Designing a nanobody against the Curtobacterium protein EDF64_104345

A proline set in a helix marks the site where the starting nanobody meets its target, the UPF0102 protein EDF64_104345 from Curtobacterium. Every structure and effect described here is a prediction, and none rests on a binding measurement.

The target sequence is: MEQTPLRNGSLGRFGEDRAAEWLEERGFRLVERNWRCARGEVDIIAWHSCTLVFIEVKTRSGISTGHPFEAITASKMSRLRRLVPAWFDDHPEVSARAVRIDAVAVHVDGDRVVVEHLEGVR

The starting nanobody is: EVQLQASGGGLVQAGGSLRLSCAASGSILSIDVMAWYRQSPGKERELVAKSYDGTTTYADSVKGRFTISNDAAKNTVDLQMNSLKPEDTAVYYCNALLYILVGGIDGWAGVWGQGTQVTVSS

In silico complex, binder last:
Amino acid sequence: MEQTPLRNGSLGRFGEDRAAEWLEERGFRLVERNWRCARGEVDIIAWHSCTLVFIEVKTRSGISTGHPFEAITASKMSRLRRLVPAWFDDHPEVSARAVRIDAVAVHVDGDRVVVEHLEGVR
Amino acid sequence: EVQLQASGGGLVQAGGSLRLSCAASGSILSIDVMAWYRQSPGKERELVAKSYDGTTTYADSVKGRFTISNDAAKNTVDLQMNSLKPEDTAVYYCNALLYILVGGIDGWAGVWGQGTQVTVSS
């Protein structure tokens, strides 16, 4: 029996949990989730090898044929790029020779979950 | 490869002045976060001055005496230190989040410079 779609808040949390698990299985070491400042929020921050990665998670439910990474608008990317310096201002002891922004899409269709990962979004 | 190189330390009498400079090397687009820290023997490293998004922050012990600045043309992060006291004796470290261009791809590198010794004699 297929489950009904989760509400937006619950679906987002579910998707972030799935994204975190998926990333950890692939060698990411999570530093922080849902970091917030006056300028916005970053969903997941994690080390992947020597690269510090700032990760935006987008979750969709139901049957979707859209382009999951198309939903990351230029406005959202501009905000994410401003959040990187803000995070380092808040964590002045951290030294990361490489920093990257990634996107993770989580598709939930009933009890099926599919994760897609785009490294180095611009 | 990006690096920070600190210079300008030395021996000075109380009441004197020094200017520390921290030069960034590589294809630097901007210095997005910059800071100076210091560490005396047996003590924890402490923030001396920080600059982010047009706002500067100083440790109480140096307010009115020290000024942090950057020179975008030279890609340096400077610390002007006036009215020096024996208590200012420490190794000084610069730290920056640099926005860089490597192989036509822009991104960030968070980097610490090597320390420079400042000794203030009575």

Residues are numbered sequentially along each chain, not by an antibody scheme. The target's proline is P85, and its helix also carries R81, V84, F88 and D89. A loop then runs through P92 and A96 into a strand bearing V99 and I101, while R39 and R122 lie in other loops. Each trial mutates the binder and is compared with the parent, the best design so far.

What does D53E+G110H do to the starting design? Binder D53, in CDR2, forms a salt bridge with target R39, and G110, in CDR3, hydrogen bonds through its backbone to target S95 and A96.

The predicted effect is strongly positive, and the variant becomes the parent. E53 keeps the salt bridge. H110 retains the backbone bonds, rests against target F88 and P92, and hydrogen bonds to the backbone of target V94. Binder I105 also reaches target G120, and binder D106 pairs with target R81. Filling space that glycine leaves empty is a plausible benefit, though this trial cannot separate the mutations.

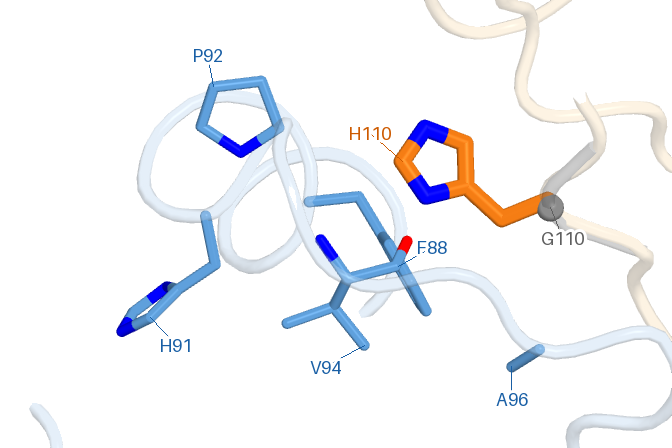
G110H is shown near target F88, P92, V94 and A96, with the old side chain gray, the new one orange and the target residues blue. Each close-up shows one of several predicted models, with close polar atoms joined by dashes; the text goes by what most predictions agree on, which may be fewer bonds.

How does E53D+T55I+H110G fare? Binder E53 pairs with target R39, T55 in CDR2 has no lasting contact, and H110 touches target F88, P92 and the loop from V94 to A96.

Here the predicted effect is negative, so the parent stays. D53 holds the salt bridge and I55 finds no steady partner, while G110 keeps only the backbone bond to target A96. Framework Y37 gains a hydrogen bond to the backbone of target P92, but binder L97, I105 and A109 lose their respective contacts with target V84, G120 and R97. Removing the histidine is the likeliest cause, although it is not tested alone.

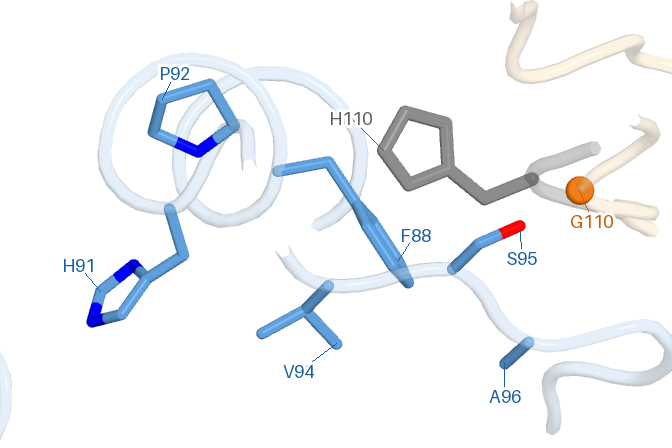
H110G is shown with target F88, P92 and V94 to A96.

What follows from K50R+N95V+Y99W? In CDR2, K50 forms a salt bridge with target D89 and hydrogen bonds to its backbone. In CDR3, N95 grazes target P92 and Y99 grazes target R81.

The predicted effect is strongly negative, and the mutations are dropped. The binder can no longer be placed reliably, so no contacts explain the result. Arginine may fit poorly where lysine sits, but either other mutation could be responsible.

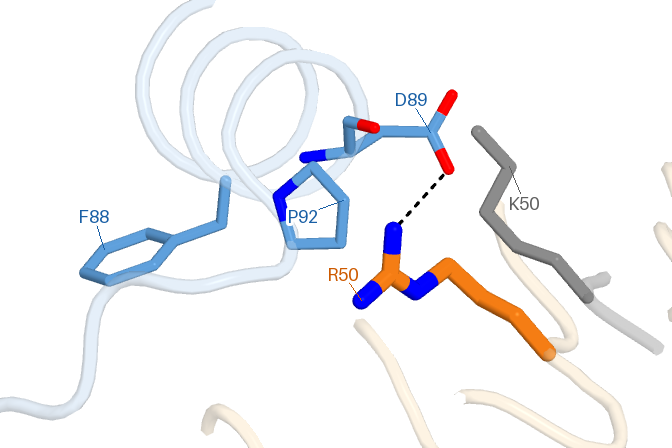
K50R is shown with target F88, D89 and P92.

What happens with Y52I+I105E+W108L? Y52, in CDR2, lies against target P85, A86 and D89. In CDR3, I105 touches target G120, while W108 nestles among target R81, V84, V99 and I101 and bonds backbone to backbone with V99.

This trial has a large negative predicted effect and leaves the parent unchanged. No dependable bound structure emerges. Smaller side chains may fail to cover the surfaces under the aromatic rings, though the blame cannot be divided.

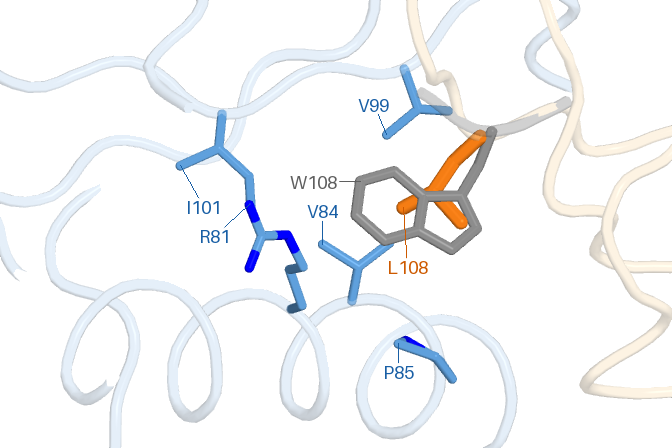
W108L is overlaid on the parent's pose, with target R81, V84, P85, V99 and I101.

How does the CDR3 combination L101D+I105F+D106Y compare? Binder L101 has no steady partner, I105 touches target G120, and D106 forms a salt bridge with target R81.

Its predicted effect is positive, and all three mutations carry forward. D101 makes no lasting contact, F105 and Y106 both lie against target R122, and the Y106 backbone bonds to that of target V121. Aromatic rings often pack well against arginine, which may outweigh losing the salt bridge and the contact of binder L97 with target V84. The gain belongs to the set as a whole.

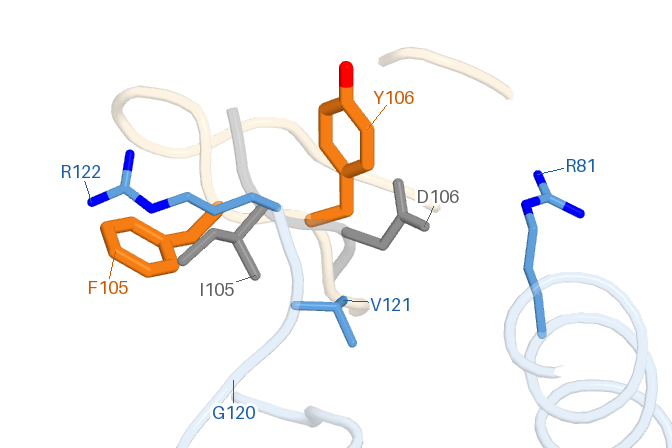
I105F+D106Y is shown with target R81, G120, V121 and R122.

What comes of N95D+A109P? Both lie in CDR3, where N95 brushes target P92 and A109 rests against target R97.

The predicted effect is strongly negative, and the parent is kept. The variant has no trustworthy placement. Proline restricts the backbone and could distort the stretch where binder W108 and H110 bond to the target's main chain, but the new charge at 95 is also a suspect.

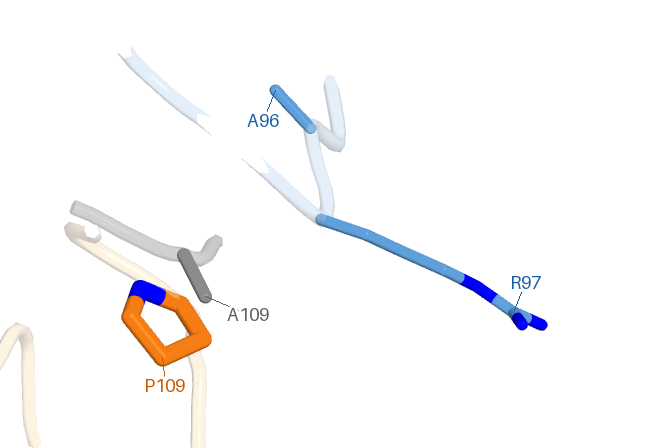
A109P is shown with target A96 and R97.

What does V33I do alone? This CDR1 valine touches target P85.

The predicted effect is positive, and I33 joins the parent. It keeps the contact with target P85 and extends to F88 and D89, while binder Y52 gains a hydrogen bond to the backbone of target A86. Here the credit is clear, and the likely reason is that a slightly longer nonpolar side chain fits the helix face more fully.

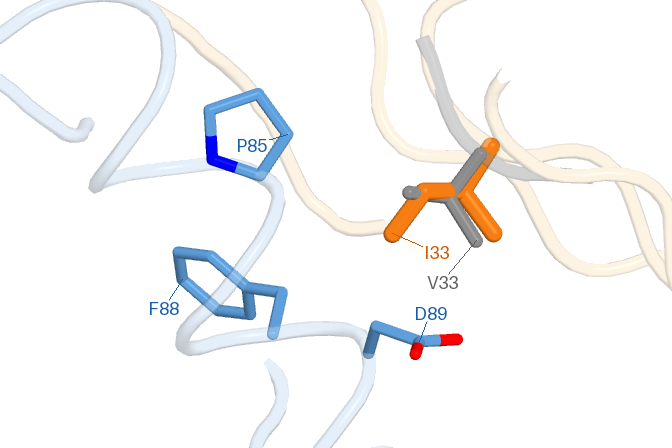
V33I is shown with target P85, F88 and D89.

Where does F105T+W108R lead? In this parent, F105 has no persistent contact, while W108 touches target R81, V84, P85, V99 and I101.

A strongly negative predicted effect leaves the parent in place. The modelled binding position becomes uncertain. Arginine would bring a charge into a largely nonpolar patch beside target R81, a plausible penalty, although F105T may contribute.

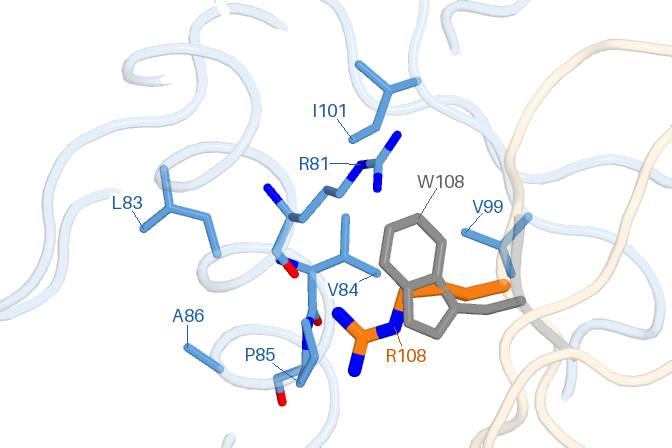
W108R is overlaid on the parent's pose, near target R81, V84, P85, V99 and I101.

What is the result of E53Y+Y99Q+G107R? Binder E53 pairs with target R39, Y99 now lies against target R81 and hydrogen bonds to it, and G107 in CDR3 only skims target V99.

The predicted effect is negative by a wide margin, and nothing carries forward. Y53 touches target P85 but has no salt bridge, and Q99 loses hold of target R81. Binder R107, F105 and Y106 gain contacts with target R100, G120 and R81, respectively. These apparently cannot repay the lost polar interactions, and another arginine may be unwelcome on this arginine-rich surface.

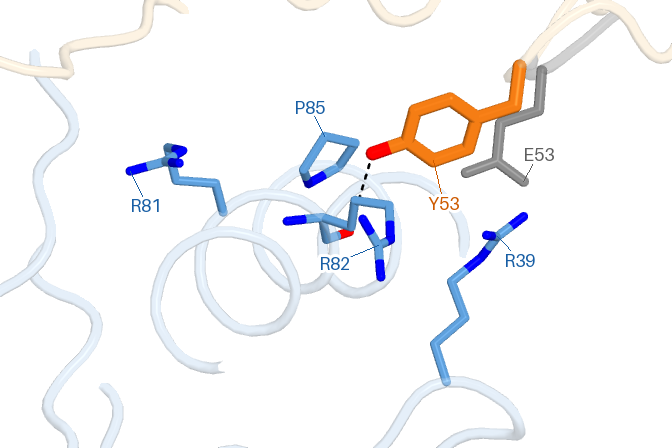
E53Y is shown with target R39, R81, R82 and P85.

How does Y52D+W108Y+V111I turn out? Binder Y52 covers target P85 and D89 and bonds to the A86 backbone, W108 spans the target's helix and strand, and V111 in CDR3 lightly touches target A96 and R97.

With a large negative predicted effect, the variant is set aside. It yields no reliable complex to inspect. Tyrosine may be too small to replace tryptophan, and aspartate at 52 could be repelled by target D89, but neither idea is tested separately.

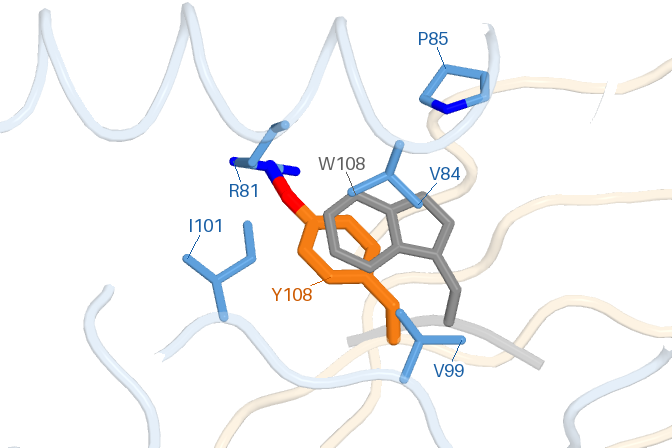
W108Y is shown with target R81, V84, P85, V99 and I101.

What about Y52N+Y106D? Binder Y52 sits on the target helix at P85, A86 and D89, and Y106 leans on target R122.

The predicted effect is strongly negative, so both tyrosines stay. N52 scarcely reaches target P85 and D89, and D106 has no stable partner. Elsewhere, the backbone of binder G104 bonds to target R122, and binder F105 meets target R100. Lost aromatic packing probably matters, perhaps more at 52, since earlier parents accommodate D106.

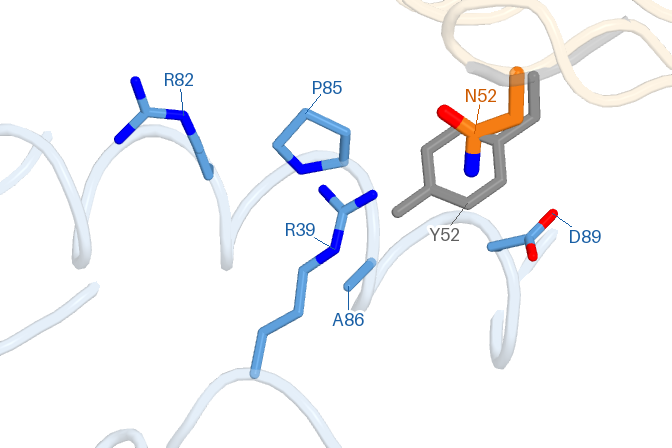
Y52N is shown with target R39, R82, P85, A86 and D89.

How does H110L perform alone? The binder's histidine rests on target F88 and P92, hydrogen bonds to the V94 backbone, and uses its own backbone to hold target S95 and A96.

The predicted effect is roughly neutral, and the parent keeps H110. Leucine touches target F88 and S95 and preserves the backbone bond to A96. Binder S30 also gains a hydrogen bond to target R81, and binder F105 touches target G120. This suggests that the histidine's side-chain hydrogen bond is dispensable when another residue fills the space.

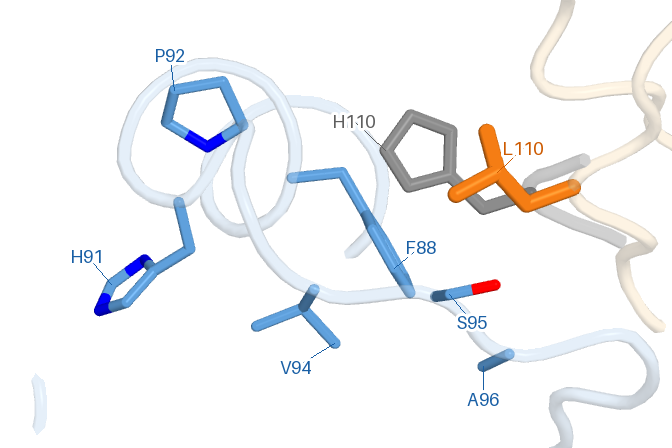
H110L is shown with target F88, P92 and V94 to A96.

What does E53D do by itself? The binder's glutamate forms the salt bridge with target R39.

This mutation is about neutral in its predicted effect, and E53 remains. Aspartate makes the same bridge, and binder Y52 adds a hydrogen bond to target R39. Charge seems to count for more than length here, which also points to G110H as the main source of the first trial's gain.

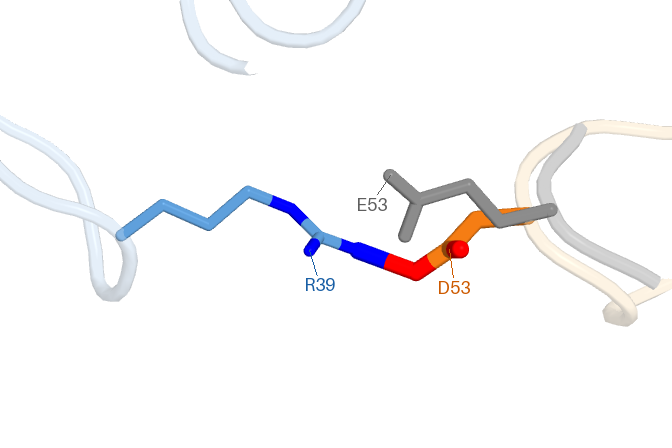
E53D is shown with target R39.

What happens with E53W+A109K? Binder E53 pairs with target R39, and A109 lies against target R97.

The predicted effect is strongly negative, and the parent stands. W53 spreads over target R39, R82 and P85, while K109 keeps touching target R97 and bonds to its backbone. Despite the added contacts, the variant removes an acid and adds a base near target arginines, so a poorer charge match is a reasonable explanation.

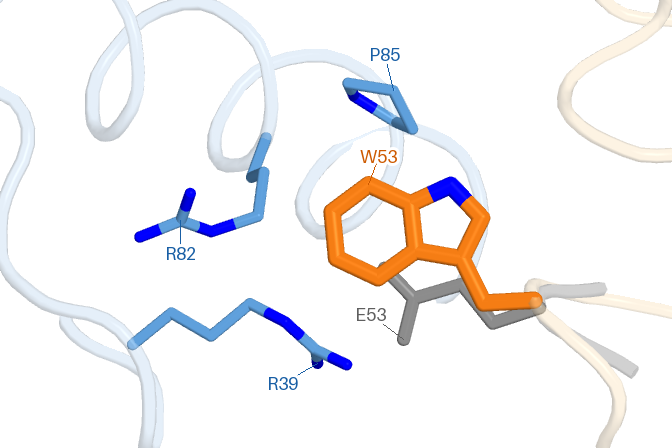
E53W is shown with target R39, R82 and P85.

How does W108L+H110Q fare? Binder W108 fills the patch around target V84, P85, V99 and I101, and H110 touches target F88 and the following loop.

The predicted effect is large and negative, and neither mutation is kept. No convincing bound arrangement is found. Since position 110 tolerates leucine and every variant lacking W108 does poorly, the tryptophan is the likelier loss, though glutamine at 110 is never tested alone.

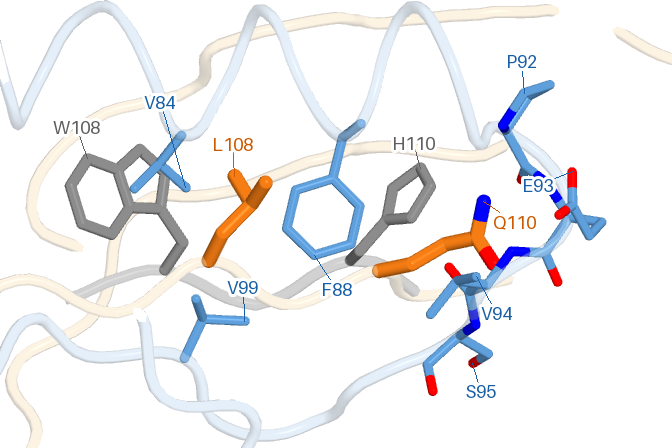
W108L+H110Q is overlaid on the parent's pose, near target V84, F88, P92, S95 and V99.

The best design overall is V33I+D53E+L101D+I105F+D106Y+G110H. Its predicted effect relative to the start is strongly positive, and its interface is modelled with confidence.

Its sequence is: EVQLQASGGGLVQAGGSLRLSCAASGSILSIDIMAWYRQSPGKERELVAKSYEGTTTYADSVKGRFTISNDAAKNTVDLQMNSLKPEDTAVYYCNALLYIDVGGFYGWAHVWGQGTQVTVSS

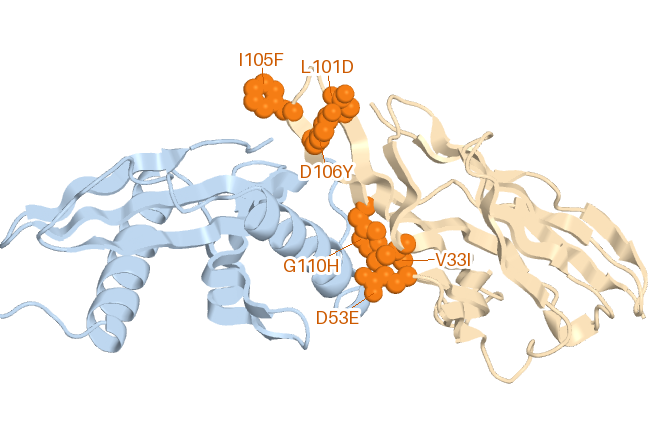
The final complex shows the target in pale blue and the binder in pale orange, with side chains that differ from the start as orange spheres.

The predictions favor a binder that covers the target helix around P85, F88 and D89 with nonpolar and aromatic side chains: isoleucine over valine at 33, alongside Y52 and L97. They favor tryptophan at 108 between the target's helix and strand, and histidine or leucine at 110 against target F88, with backbone bonds from these positions to target V99 and A96. Around that core, the preferred designs have either acid at 53 for target R39, lysine at 50 for target D89, and tyrosines at 99 and 106 for target R81 and R122.

The predictions disfavor replacing binder W108 or Y52, exchanging the acid at 53 for an aromatic ring, and returning to glycine at 110. Proline at 109 and added positive charge at 107 to 109 also look risky. These warnings all come from combined mutations, so they are firmest where several different variants agree, as at 52 and 108.